Interviewer: The target is Cupin, from Thioflexithrix psekupsensis: MLLVKGNLFDTPSIPSASEHFEVLLQESGGQIERIISHHYASPPDFWYDSPQSEWVVLLRGQAALEFTDNTNTETILLNSGDYCRIAPRQRHRIAWTAENTLWLAVHFAESSPCD

The starting minibinder is: NESAEERIRRVARELIAIYDELSDAIYARLGETDSVAIELVKQLHRAIHNAYNQAKAEILANQ

Predicted starting complex, target first:
Amino acid sequence: MLLVKGNLFDTPSIPSASEHFEVLLQESGGQIERIISHHYASPPDFWYDSPQSEWVVLLRGQAALEFTDNTNTETILLNSGDYCRIAPRQRHRIAWTAENTLWLAVHFAESSPCD
Amino acid sequence: NESAEERIRRVARELIAIYDELSDAIYARLGETDSVAIELVKQLHRAIHNAYNQAKAEILANQ
């Protein structure tokens, strides 16, 4: 393949209450992926954290992300066009998404990661 | 006498415990900055989500 062209908005149908992940670019320093979420939520009390940074934009739909530290939980609503950066080891989860929600996520290692 | 919701929450707790143990072991063996370890833990996280969704669907179908 000498040339690859795509359109992020050309999305397959997926089952309700599910997500679909597609890696668009994989390099040693990071990853770009498209995520499709359809009326989805993380399992109860399931928090994810990663040693990598993540930058994520919601391209279509709506979602609520929850972030937590040792004492507090904060919910952030994302509408189409909204983005956020998730720091290394920052615990987060998906509280909910609308149907047919489309995300673009960039994962990367920082040159001087927080300890 | 456990409700479907209670069973679903118990499945989630059990899967979270498995995730925590395995992700810790992967990072301990390979290092937290190792690209293979990071990808394995990401794939593990997604597999746990899938297992949860499948179990939830089965529980709801049988209530």

Designer: Every structure and binding effect here is a computed estimate, presumably reasonable but not measured.

Interviewer: The first round pairs Y27V with E39G. Binder Y27 rests on target P51, and binder E39 hydrogen-bonds to target Q31. What happens?

Designer: The pair is predicted to boost binding and becomes the baseline. Neither new residue keeps a steady contact, but binder H49 trades its hydrogen bond from target Y40 to S42, and binder N50 gains one to the target's E19 backbone. Trimming may let the helices settle better, though neither mutation can take sole credit.

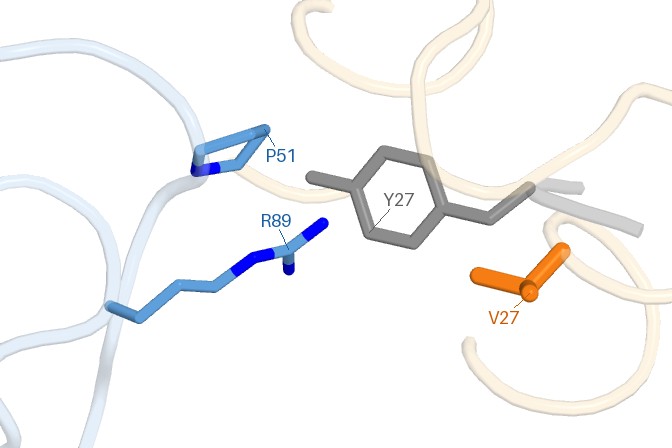
Y27V near target P51 and R89, with the old side chain gray, the new one orange and target residues blue. The close-ups each come from a single predicted structure, whose polar contacts are dashed; only those that persist from model to model count as bonds in the text.

Interviewer: What about Y19N, in the first helix, where the tyrosine lies against target F46?

Designer: Predicted binding is much weaker. Asparagine loses that contact, probably being too short and polar to cover an aromatic ring.

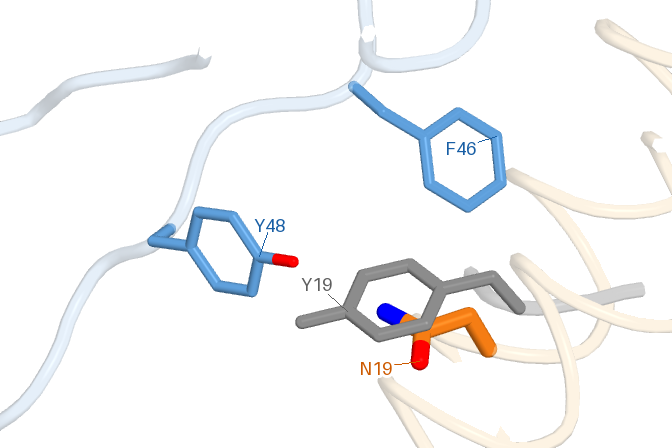
Y19N beside target F46 and Y48.

Interviewer: And I38F, in the second helix? The isoleucine touches target P51 and Q52.

Designer: It underperforms badly in silico. Phenylalanine keeps both neighbors and adds target S50, while binder N50 loses a hydrogen bond to target Y40. The bulkier ring may disturb how the helix sits.

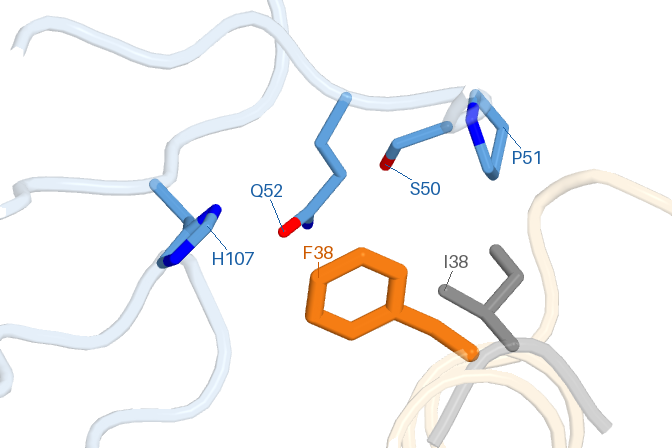
I38F among target S50, P51, Q52 and H107.

Interviewer: Next come Q43R and N50Q. Binder Q43 has no lasting contact, while N50 hydrogen-bonds to target Y40 and the E19 backbone.

Designer: Predicted binding hardly changes, so the baseline stays. The arginine finds no partner and the glutamine only grazes target Y40. The contacts don't explain why losing those bonds costs so little.

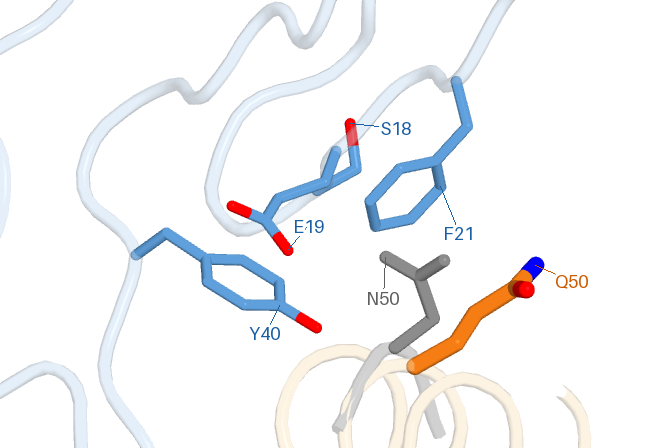
N50Q near target S18, E19 and Y40.

Interviewer: How does N53V fare? The asparagine meets target A17 and Y40 and hydrogen-bonds to the A41 backbone.

Designer: It is predicted to diminish binding sharply. Only the contact with target A17 survives. Valine's side chain cannot hydrogen-bond, which likely loosens the hold on this loop.

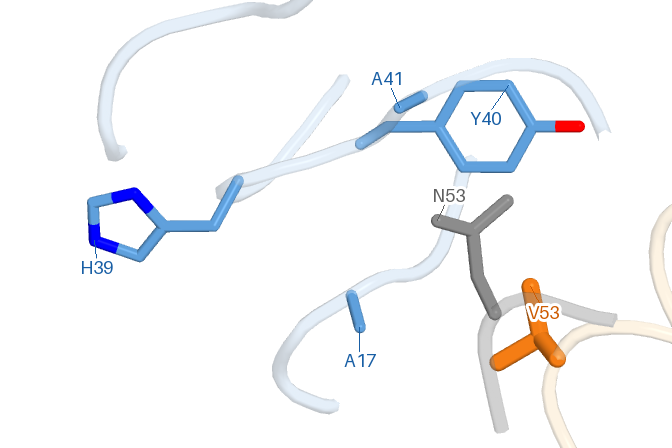
N53V with target A17, Y40 and A41.

Interviewer: Now take H49E with Y52F. Binder H49 sits among target Y40, S42, P43 and F46, hydrogen-bonding to S42. Binder Y52 lies along target S42, P43 and P44.

Designer: Predicted binding falls steeply, and the binder can't be placed reliably. Both mutations face the same loop, and this round cannot separate them.

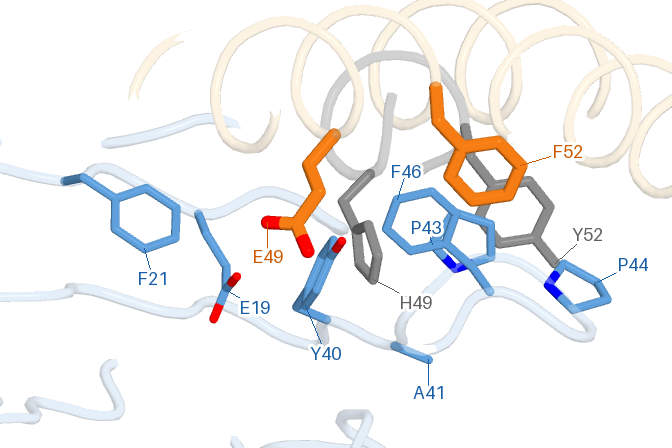
H49E and Y52F near target Y40, P43, P44 and F46.

Interviewer: Suppose H49E comes with E21R and N50Q. Binder E21 has no steady contact, H49 faces that loop, and N50 bonds to target E19 and Y40.

Designer: This combination outperforms in silico, and all three carry forward. Binder E49 keeps histidine's contacts, despite lying near the similarly charged target E19. Binder Q50 retains the bond to that residue's backbone and reaches target S18, while R21 stays out of contact. Elsewhere, binder H45 gains a hydrogen bond to the target's W47 backbone. The fit may improve overall, but no single mutation is shown to be responsible.

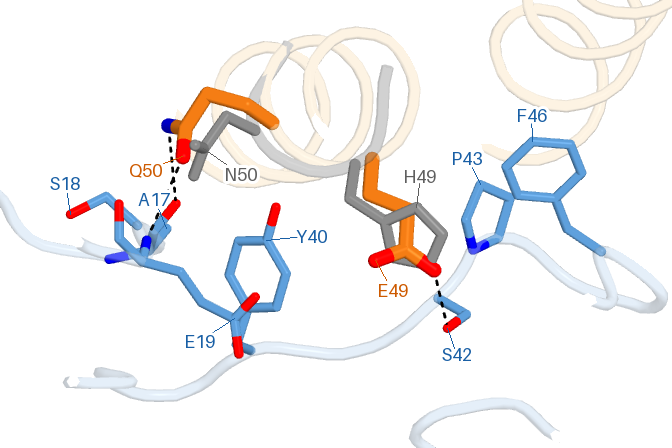
H49E and N50Q with target S18, E19, Y40 and S42.

Interviewer: What does Y52F do alone, where the tyrosine covers target S42, P43 and P44?

Designer: It underperforms heavily in silico, leaving the pose uncertain. That suggests it also hurt the earlier pair. Only a hydroxyl is removed, and the tyrosine's contacts don't reveal why it matters.

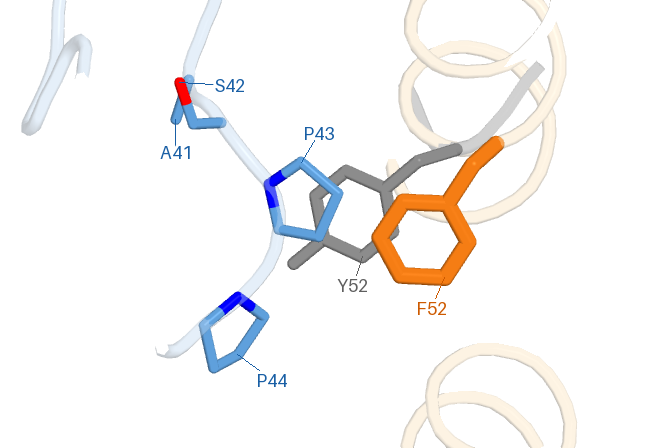
Y52F overlaid on the baseline pose, by target S42, P43 and P44.

Interviewer: Then there's K42E. The lysine hydrogen-bonds to target Q31, forms a salt bridge with E33 and leans on Y48.

Designer: Predicted binding is far weaker, and the binder shifts. Glutamate loses those polar links and just brushes target Y48. It presumably puts negative charge where target E33 favors positive.

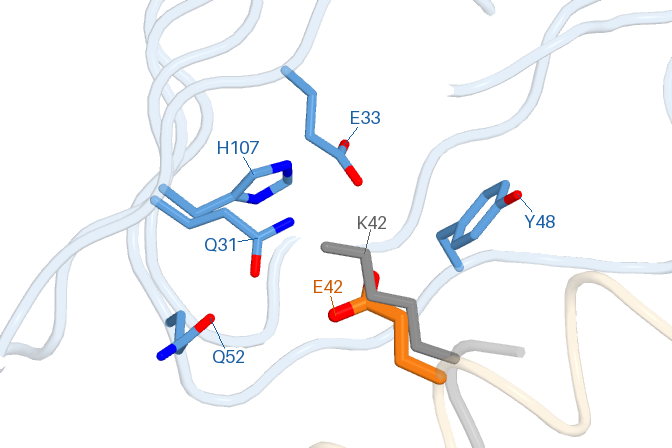
K42E near target Q31, E33 and Y48.

Interviewer: How about H45Y, Q50W and Q54W? Binder H45 touches target F46 and Y48 and bonds to the W47 backbone. Q50 engages target S18, E19 and Y40, and Q54 bonds to the target's backbone at S16 and A17.

Designer: Together they are predicted to diminish binding greatly, with no dependable placement. The larger rings may crowd the surface and disrupt hydrogen bonds, but the blame can't be divided.

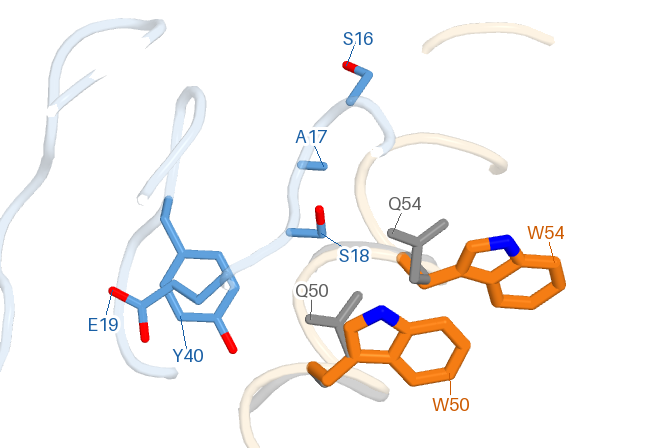
Q50W and Q54W overlaid on the baseline pose, near target S16, A17, S18 and Y40.

Interviewer: What if K42L replaces the lysine that links to target Q31, E33 and Y48?

Designer: It does far worse in silico, and its position is unresolved. Leucine offers a greasy surface but no charge or hydrogen-bonding tip, so hydrophobic contact alone seems insufficient.

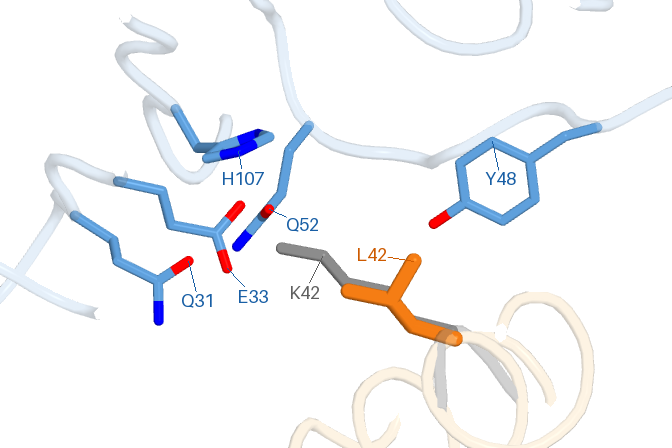
K42L overlaid on the baseline pose, beside target Q31, E33 and Y48.

Interviewer: And K42R with R46E? Both old residues form salt bridges with target E33, and binder R46 also rests on target F21.

Designer: Predicted binding drops severely, with no trustworthy pose. Position 42 stays positive, but the new glutamate may repel target E33. Whether arginine alone suits 42 remains open.

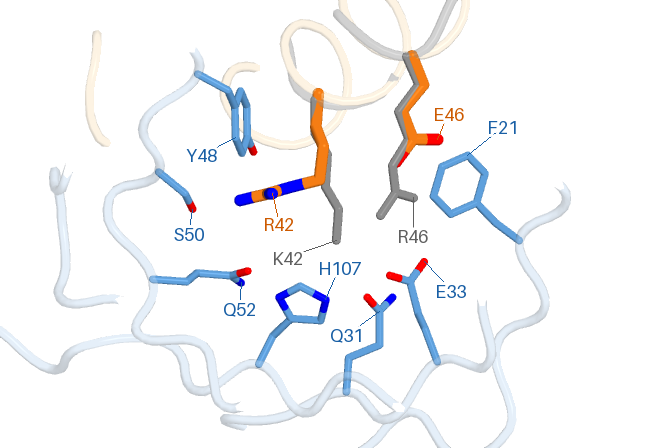
K42R and R46E overlaid on the baseline pose, near target F21, Q31 and E33.

Interviewer: Consider K42G, removing the side chain that meets target Q31, E33 and Y48.

Designer: It is predicted to diminish binding markedly. Only a faint touch on target Y48 remains, and binder H45 loses its bond to the target's W47 backbone. With the glutamate and leucine results, this suggests that lysine's reach and charge matter.

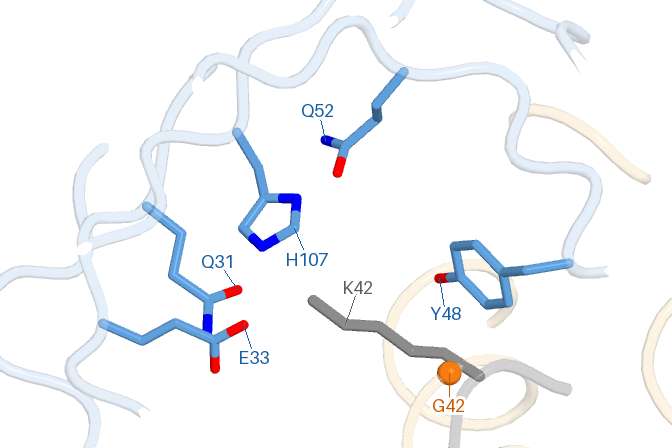
K42G near target Q31, E33 and Y48.

Interviewer: Another round combines I16E, I38Y and R46W. Binder I16 touches target P43 and F46, I38 touches target P51, and R46 meets target F21 and E33.

Designer: The trio underperforms by a wide margin in silico and can't be docked with confidence. Charge on a hydrophobic patch, added bulk or the removed salt bridge could each contribute.

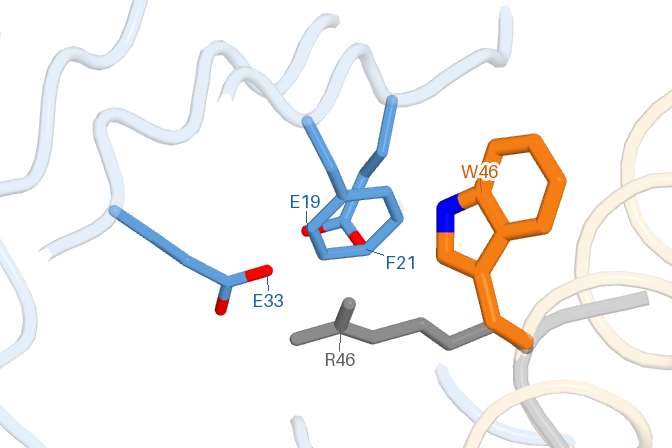
R46W overlaid on the baseline pose, by target E19, F21 and E33.

Interviewer: What of I16L, Y19E and I38L? Binder I16 and Y19 share target F46, I16 also meets target P43, and I38 rests on target P51.

Designer: Predicted binding is much weaker, and the placement is unclear. Losing the ring at binder 19 is a plausible cause, given Y19N, though the leucines may contribute.

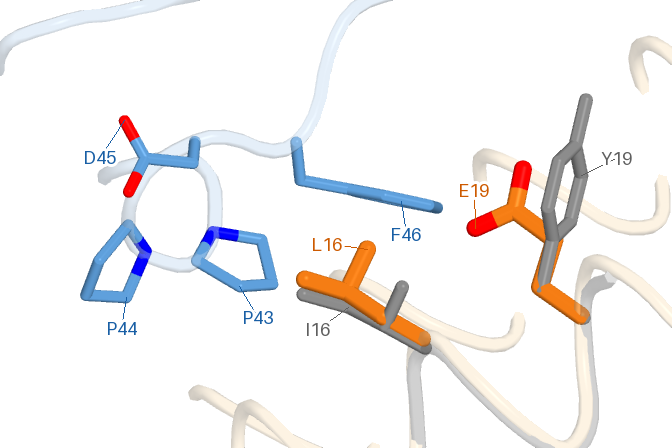
I16L and Y19E overlaid on the baseline pose, near target P43 and F46.

Interviewer: Next are E32D and R46A. Binder E32, in the connecting loop, forms a salt bridge with target R89, and R46 meets target F21 and E33.

Designer: They are predicted to diminish binding strongly, and no reliable pose emerges. Aspartate has less reach, and alanine can neither pair with target E33 nor cover F21. Either could matter.

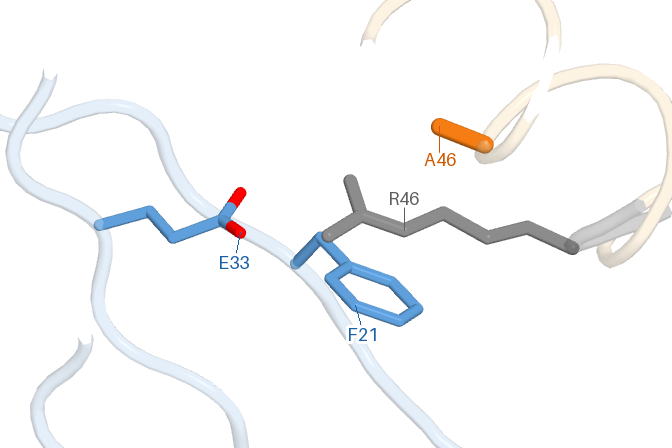
R46A beside target F21 and E33.

Interviewer: And Y19K, K42Y and E49W? Binder Y19 lies on target F46, K42 meets target Q31, E33 and Y48, and E49 sits among target Y40, S42, P43 and F46.

Designer: This variant underperforms drastically in silico, with its location in doubt. Binder positions 19 and 42 are already sensitive, so it says little about tryptophan at 49.

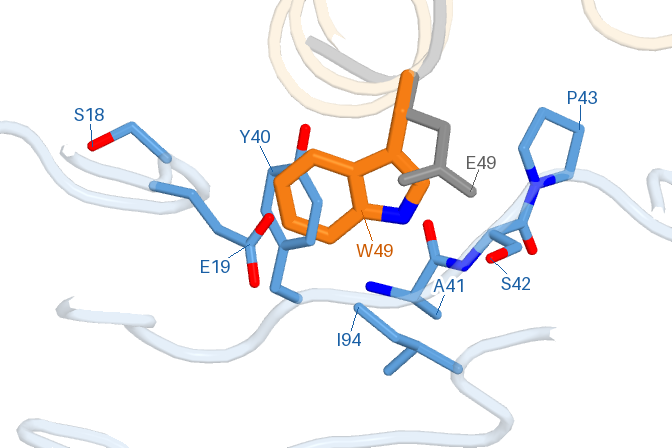
E49W overlaid on the baseline pose, near target Y40, S42 and P43.

Interviewer: What about A12W, Q50I and N53W? Binder A12 skims target P43 and P44, Q50 engages target S18, E19 and Y40, and N53 meets target A17, Y40 and A41.

Designer: Predicted binding is about level, so the baseline stands. The pose shifts, with binder W12 reaching target P43, F46 and the P44 backbone. Binder W53 touches target Y40 and P43 and, unlike valine, keeps the A41 backbone bond. These contacts may offset the losses: binder I50 and I16 disengage, and K42 loses its salt bridge.

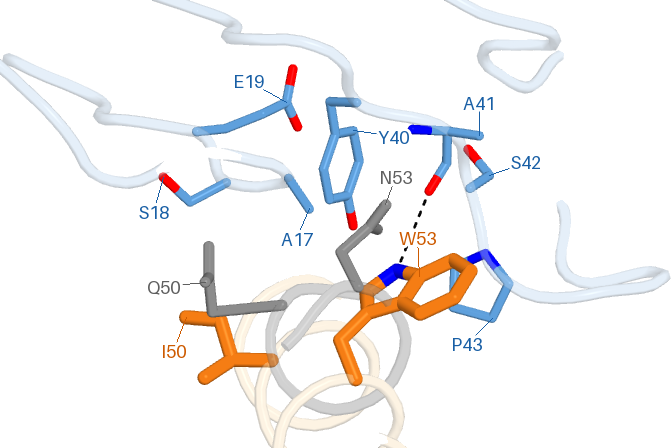
N53W and Q50I near target A17, Y40, A41 and P43.

Interviewer: How does E49T do? The glutamate touches target Y40, P43 and F46, hydrogen-bonds to S42 and lies near E19.

Designer: Predicted binding is stronger, and it becomes the baseline. Threonine keeps contact with target Y40 and P43 but gives up the S42 bond. Removing negative charge near target E19 may more than compensate.

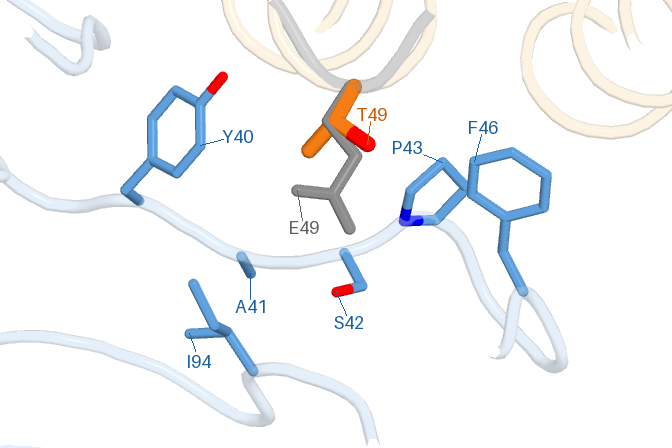
E49T among target Y40, S42, P43 and F46.

Interviewer: Which design comes out best overall?

Designer: That one, carrying E21R, Y27V, E39G, H49T and N50Q. It far outperforms the start in silico, with a confidently modelled interface. Its sequence is: NESAEERIRRVARELIAIYDRLSDAIVARLGETDSVAIGLVKQLHRAITQAYNQAKAEILANQ

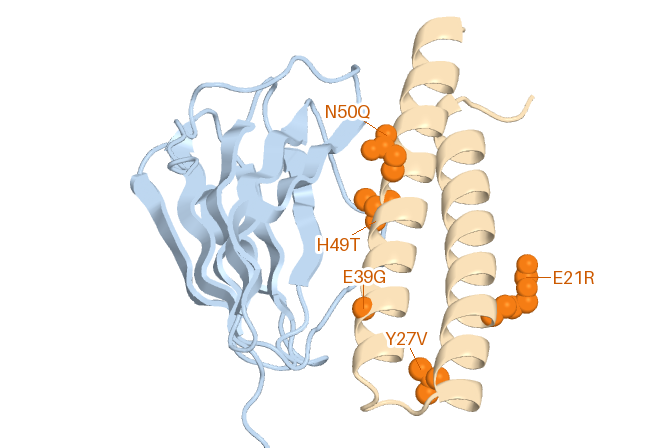
The final complex, with the target pale blue, the binder pale orange and side chains that differ from the start as orange spheres.

Interviewer: So what does this target want from a binder?

Designer: The predictions favor hydrophobic cover for target F46, from binder I16, I48 and especially the ring of Y19, with binder H45 alongside bonding to the target's W47 backbone. They favor tyrosine at binder 52 against the target's prolines, and isoleucine at 38 against target P51.

Near target E33, they favor positive side chains. Binder R46 supplies a salt bridge, though it is never changed alone. Lysine beats every single replacement tried at binder 42, even though its only contact in the final model is target Y48.

Around target Y40, they favor a small, uncharged threonine at binder 49 and a residue at 53 that can hydrogen-bond to the target's A41 backbone. Glutamine at binder 50 bonds to nearby target backbone, though that position seems more forgiving.

They disfavor negative charge facing target E19 or E33, phenylalanine at binder 38 or 52, valine at 53, and giving up binder Y19 or K42.